Designing a minibinder against a Paenibacillus DUF6572 protein

The target is a DUF6572 domain-containing protein from Paenibacillus, possibly one domain of a longer chain.

Target sequence: MENFLAITNLDLIDFISIHMPSNTTRLSIVDDLDWSDVESHLGLMQTKVYRYLDFVESGNMDEQYPKYSNRPIEITIYAEYPIPEIGMKLIKNLKDYALRENDISLVWLRHNDVEADT

The site combines an exposed strand edge with a neighboring nonpolar and aromatic surface, bordered by loops and charged residues. We begin with a 77-residue minibinder.

Starting sequence: MSEFEEDIEFEFPNGKSYDGPLKEVFRKLVKLLKGKNVSPSEIYEIAKKEIRKELPDLSDTDVKFGAFQFADLLFRN

Modelled complex:
Amino acid sequence: MENFLAITNLDLIDFISIHMPSNTTRLSIVDDLDWSDVESHLGLMQTKVYRYLDFVESGNMDEQYPKYSNRPIEITIYAEYPIPEIGMKLIKNLKDYALRENDISLVWLRHNDVEADT
Amino acid sequence: MSEFEEDIEFEFPNGKSYDGPLKEVFRKLVKLLKGKNVSPSEIYEIAKKEIRKELPDLSDTDVKFGAFQFADLLFRN
């Protein structure tokens, strides 16, 4: 059952990549849950983002994935379902926190809305 | 633009080894979609369908990831 490798899976990293044109390391989260349980979903999203931030800040990423080090870092949330206003508010707060406290870009993308940070 | 799939290097931390085969599907998708006027959601659905067809052993989550990655590379690249 692979649906636990996405936002519900609290293991460290689901997917890591280098976007070569921007020389950016991307740590990706697949959020494939509907929003039927909003409170639980918000908790998972926050926990997963904080674990990704800690993975970077602890030095564990540099240790485990040295090929992906020494680059700007983006955490990318790929959302299957439309995100309700309260979820977008959380994402905005997490985005501000990641950038201010860690110099890490947080981006969310829906399959019908694609946004790039500069 | 023939290097679209070379714009990314990736791996699955859980030891899965689908990067080569998935890049080949991306290559097919670029050719299939060349010159077509499709929306992001259409691209995502087309990509999921093609990935499932070519790599039937991938989990639903891995298929979704691949499709999201393709759409992301197409629109943000």

The binder's strand pairs through E9 and E11 with the backbone of target I18 and I16. Its third helix sets F65 against target F15, S28 and V30, while binder D72 forms a salt bridge with target R26.

All structures and effects reported here come from computation, not measurement. Each variant mutates the template, meaning the best binder so far.

1. Is F4→N + D7→L + N14→G + K16→E expected to increase affinity? Prediction: No; a large decrease is expected. Of these binder residues, only D7 has steady contacts, a backbone hydrogen bond to target M20 and packing against target P21. The variant cannot be placed reliably, and no single mutation can be blamed.

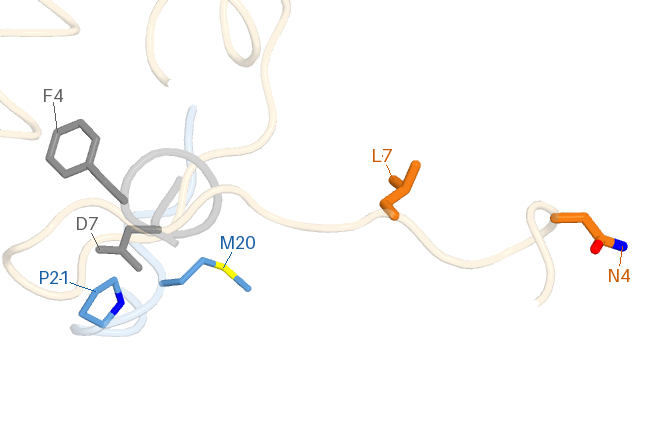
D7→L and F4→N laid onto the template's pose near target M20 and P21, with old side chains gray, new ones orange and target residues blue. Here and below, any dashes link polar atoms that lie close in one sampled model; the text counts only contacts that most of the models share.

2. True or false: compared with the template, F65→W changes binding very little. Prediction: False; modelled binding improves. Tryptophan keeps the third helix against target F15 and V30 and adds a hydrogen bond to target S28. Its larger ring, with an NH donor, plausibly suits this mostly nonpolar patch. This variant becomes the template.

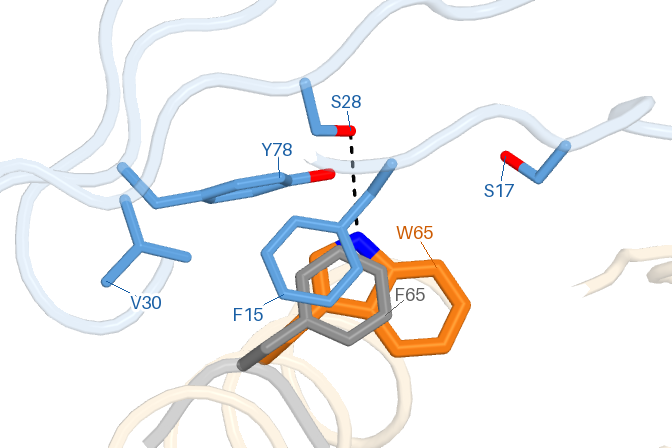
F65→W with target F15, S28 and V30.

3. What would you expect F10→Y + K64→V + Q69→M + D72→S to do to binding? Prediction: Probably weaken it greatly. No dependable pose emerges. Besides altering the strand, the mutations remove helix side chains that form salt bridges with target D32 and R26 and hydrogen bonds with target Y78. Any of these losses may contribute.

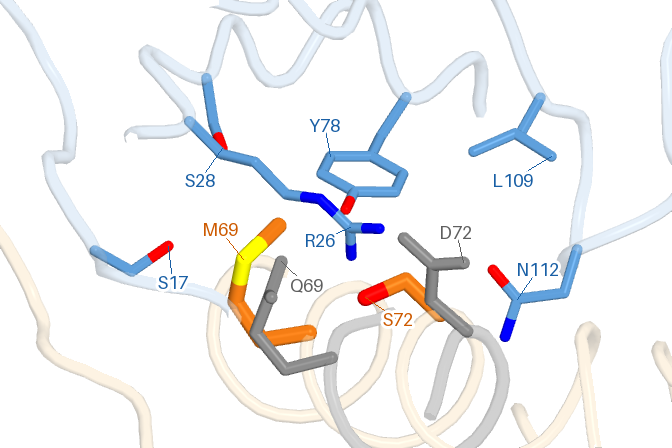
D72→S and Q69→M laid onto the template's pose, with target R26 and Y78.

4. Should E9→I + Y44→G + W65→I + F68→S raise affinity? Prediction: No; a steep fall is expected. The binder gives up the charge that pairs with target K67 and three aromatic side chains that cover target F15, V30, Y78 and H111. Its placement becomes uncertain, plausibly because so much packing surface disappears.

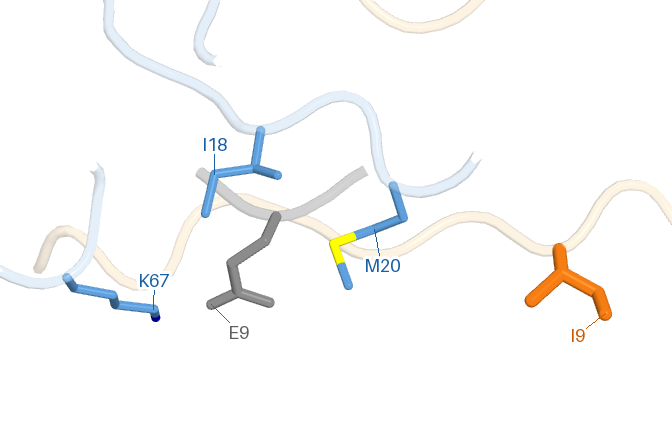
E9→I laid onto the template's pose, with target I18 and K67.

5. True or false: D7→G + F12→V + P13→E + Q69→E makes little difference. Prediction: False; computed binding deteriorates sharply. In the template, F12, P13 and Q69 meet target F15, D14 and Y78, respectively. A glutamate near target D14 could be repelled, but with four mutations and no trustworthy pose, that is conjecture.

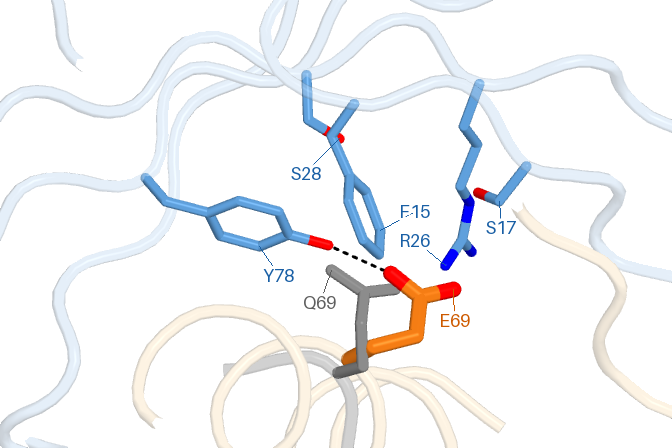
Q69→E with target F15, R26 and Y78.

6. What, if anything, should Q69→F do to binding? Prediction: Probably weaken it. This helix position trades its hydrogen bond to target Y78 for packing against target F15, S28 and Y78. The binder shifts, and its D7 and I8 lose their contacts. In this template, the new packing apparently fails to repay the losses.

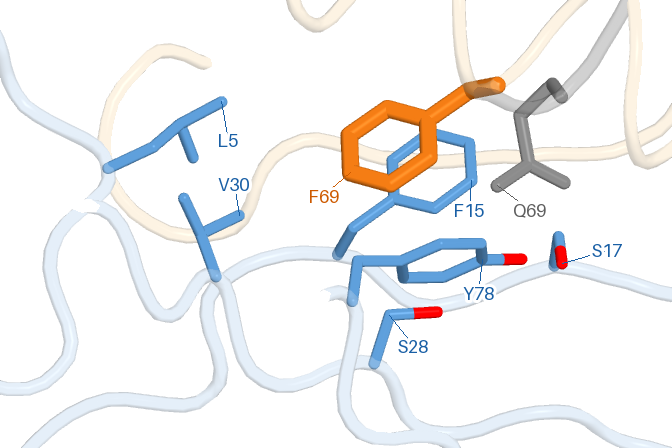
Q69→F with target F15, S28 and Y78.

7. Is D72→Y expected to increase affinity? Prediction: No; a large decrease is expected. The helix aspartate pairs with target R26 and hydrogen-bonds to target Y78. Tyrosine is bulky and neutral, and no convincing complex is found, suggesting that this spot favors a compact negative charge.

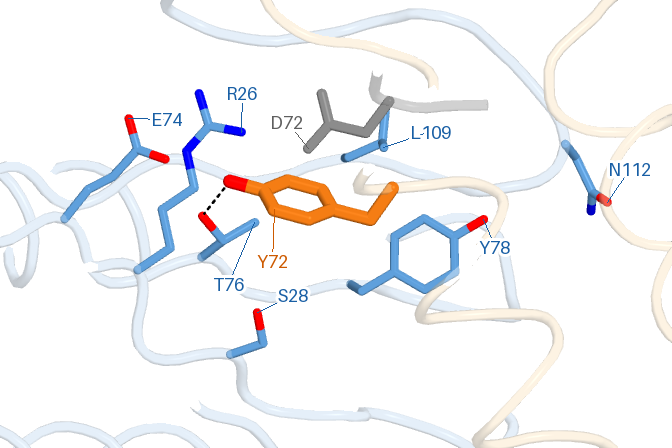
D72→Y with target R26, Y78 and L109.

8. True or false: R76→L leaves binding much as it is. Prediction: False; modelled binding is far poorer. Binder R76 lies near the like charge of target R26, but it also forms a salt bridge with target E74 and rests against target L109. Leucine leaves the pose unresolved, so those contacts may outweigh the repulsion here.

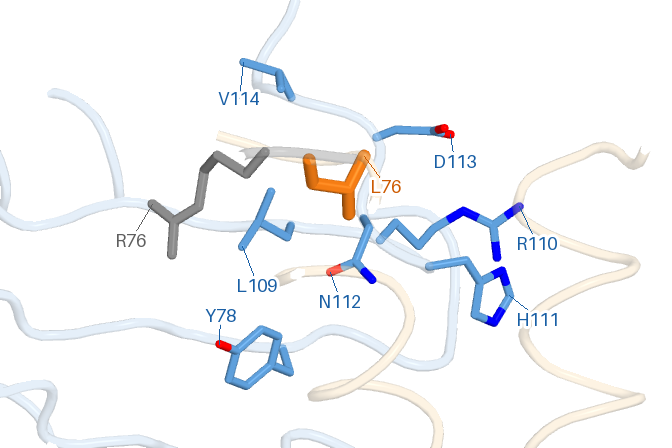
R76→L laid onto the template's pose, with target Y78 and L109.

9. How would you expect E11→Y to affect binding? Prediction: Probably weaken it severely. This strand residue lies against target Y65 and Y68. Another large ring may crowd those tyrosines, although the variant gives no reliable structure in which to check.

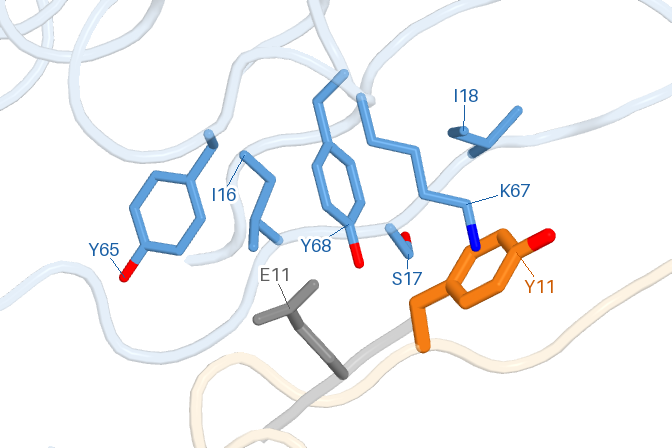
E11→Y with target I16, Y65 and Y68.

10. Should E3→I + F12→I + G66→T + Q69→F raise affinity? Prediction: Yes, an increase is expected. Binder F69 packs against target F15, S17 and Y78, and binder I12 keeps the contact with target F15. Binder T66 only grazes the target, and I3 makes no steady contact. The pose shifts, releasing binder D7 and I8 while the strand gains contacts with target I16 and Y68. Since Q69→F alone is unfavorable, its value seems to depend on its companions, though none can be singled out. All four mutations enter the template.

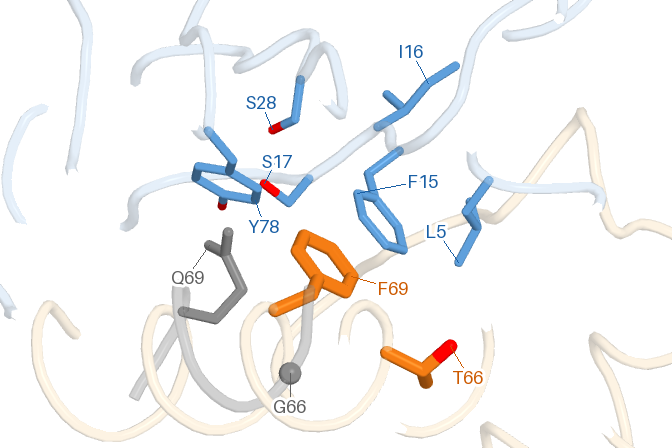
Q69→F and G66→T with target L5, F15, S17 and Y78.

11. True or false: P13→F changes binding very little. Prediction: False; computed binding deteriorates. The loop proline nestles among target L12, I13, I16 and Y65, whereas phenylalanine merely brushes target F4, L5 and D14. Proline's compact, rigid ring probably fits this recess better.

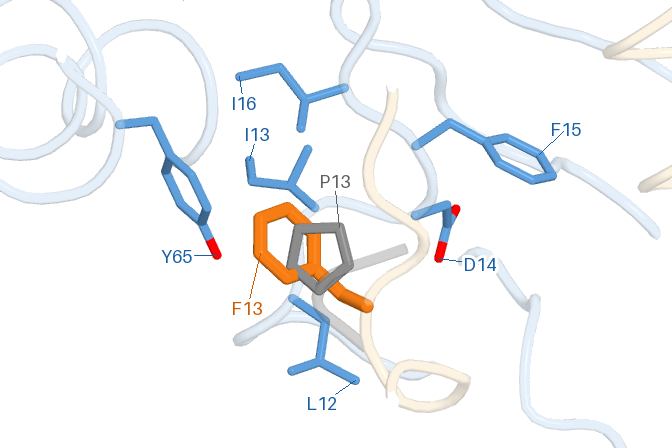
P13→F with target L12, I13, I16 and Y65.

12. What would you expect from T61→N? Prediction: Probably stronger binding. At this position in the third helix, asparagine retains the packing against target N3 and adds a hydrogen bond to the backbone of target L5. That grip on the target's N-terminal loop may explain the gain, even though binder E9 loses its backbone bond to target I18. N61 is carried forward.

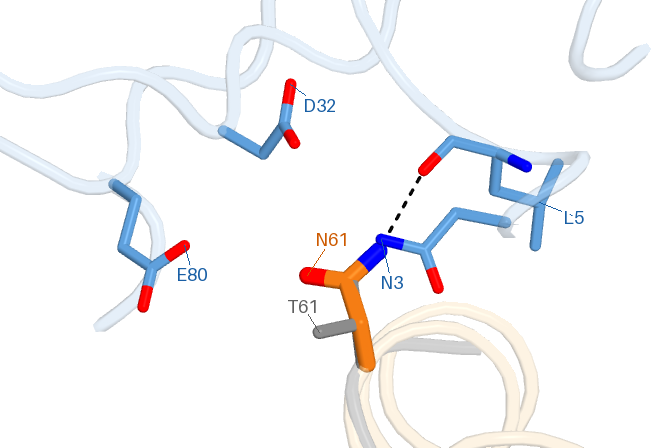
T61→N with target N3 and L5.

13. Is E6→S expected to increase affinity? Prediction: No; essentially no change is expected. Neither side chain at this loop position steadily touches the target, which likely explains the indifference. The template keeps E6.

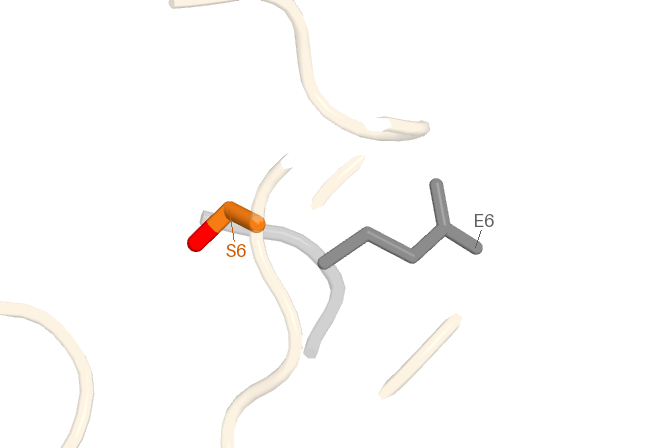
E6→S, with no target residue near enough to draw.

14. True or false: E11→K hardly affects binding. Prediction: False; modelled binding falls steeply. Lysine preserves the backbone pairing with target I16 and the contact with target Y65, but loses the packing against target I16 and Y68 and the hydrogen bond to the latter. As tyrosine also fares badly, glutamate's own shape and chemistry appear to matter.

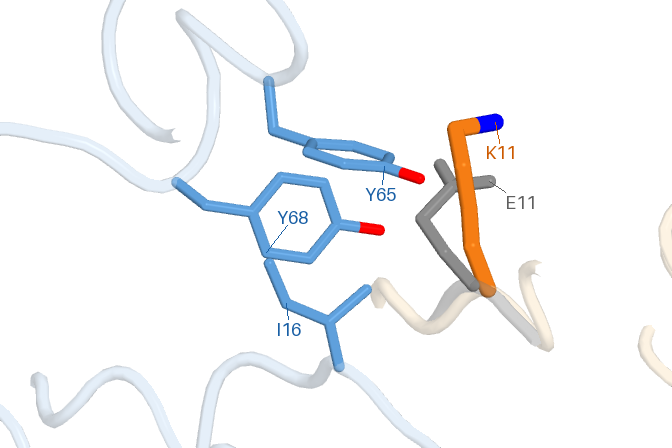
E11→K with target I16, Y65 and Y68.

15. What should F10→L + P13→N + L58→R + D72→T do to binding? Prediction: Probably weaken it greatly. The binder moves, positions 13 and 72 disengage, and position 58 stops packing against target F4. This agrees with the earlier single mutations of P13 and D72, but each mutation's share is unknown.

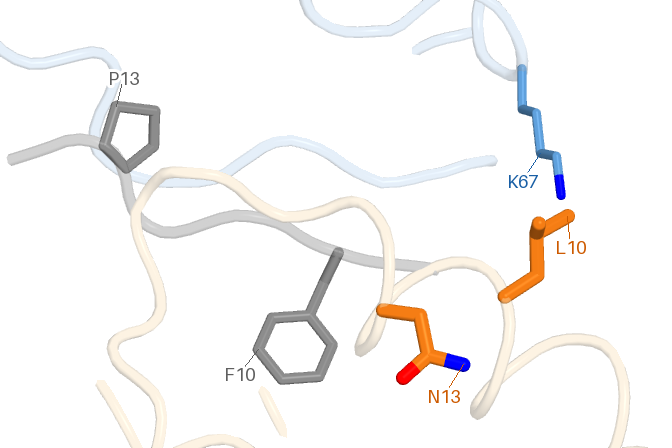
P13→N and F10→L, with the old binder laid onto the new pose and target K67 drawn.

16. Is F69→G expected to raise affinity? Prediction: No; a decrease is expected. The ring covers target F15 and S17, while glycine only skims target Y78. Lost packing is a likely cause, and glycine may also loosen the helix.

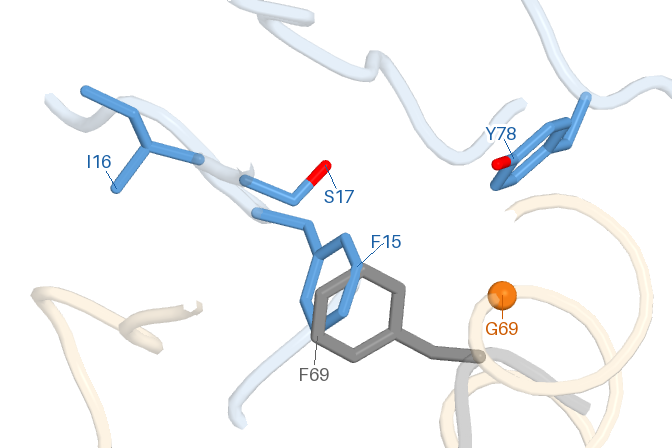
F69→G with target F15, S17 and Y78.

17. True or false: I12→F + D57→N + L58→F + F75→Y changes binding very little. Prediction: True. Binder F12 reaches target F4 and L5 as well as F15, and binder F58 maintains the contact with target F4. Positions 57 and 75 stay peripheral. The added packing brings no net computed benefit, and the template is unchanged.

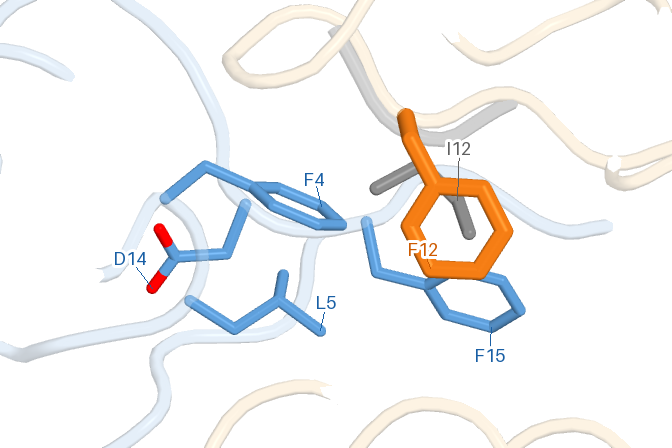
I12→F with target F4, L5 and F15.

18. What, if anything, would N14→G do to binding? Prediction: Probably almost nothing. The loop asparagine hydrogen-bonds to target L12, I13 and D14, whereas glycine makes only glancing contact. The contacts do not explain why this costs so little. The template retains N14.

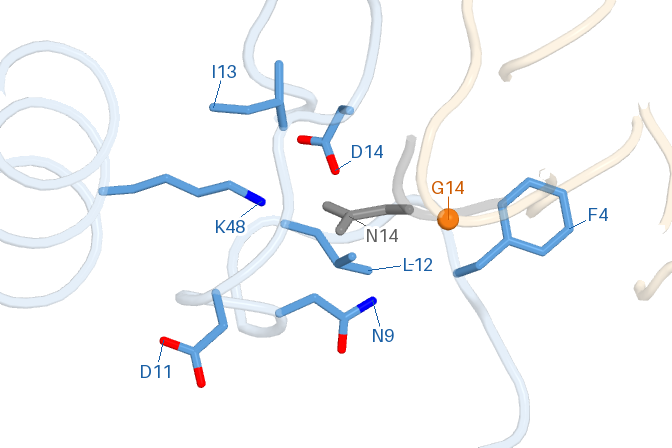
N14→G with target N9, L12, I13 and D14.

19. Should W65→F increase affinity? Prediction: No; a decrease is expected. Both rings meet target V30, D32, Y78 and E80, but only tryptophan also reaches target L5 and H111. Its earlier hydrogen bond to target S28 is absent from this template, so its breadth may be the lasting advantage.

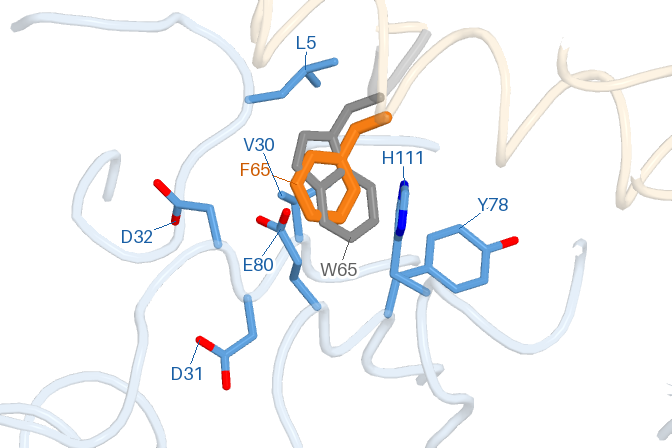
W65→F with target L5, V30, Y78 and H111.

The best design is variant 12, which carries E3→I + F12→I + T61→N + F65→W + G66→T + Q69→F. It has a confidently modelled interface and is predicted to bind far better than the starting design.

Final sequence: MSIFEEDIEFEIPNGKSYDGPLKEVFRKLVKLLKGKNVSPSEIYEIAKKEIRKELPDLSDNDVKWTAFFFADLLFRN

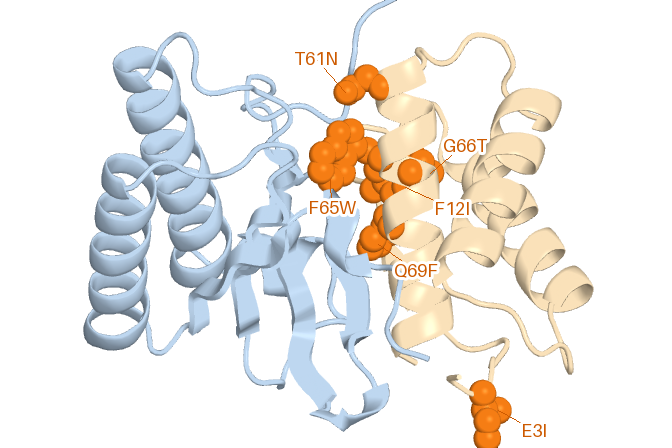
The final complex, with the target pale blue, the binder pale orange and side chains that differ from the start as orange spheres.

What, then, does this target want? Along the binder's strand and adjoining loop, the predictions favor glutamate at 11, against target I16, Y65 and Y68, and a compact proline at 13. On the third helix, they favor asparagine at 61 to bond with the target's backbone, a broad tryptophan at 65, and aspartate at 72 facing target R26 and Y78. Phenylalanine at 69, over target F15, is favored in the company of the mutations that arrive with it.

The predictions argue against tyrosine or lysine at binder position 11, a large ring at 13 or 72, and shrinking the rings at 65 and 69. They also disfavor leucine at 76, though it is tested only in an earlier template. Binder positions 6 and 14 tolerate the substitutions tried, and the latter shows that a residue rich in modelled contacts can still be dispensable.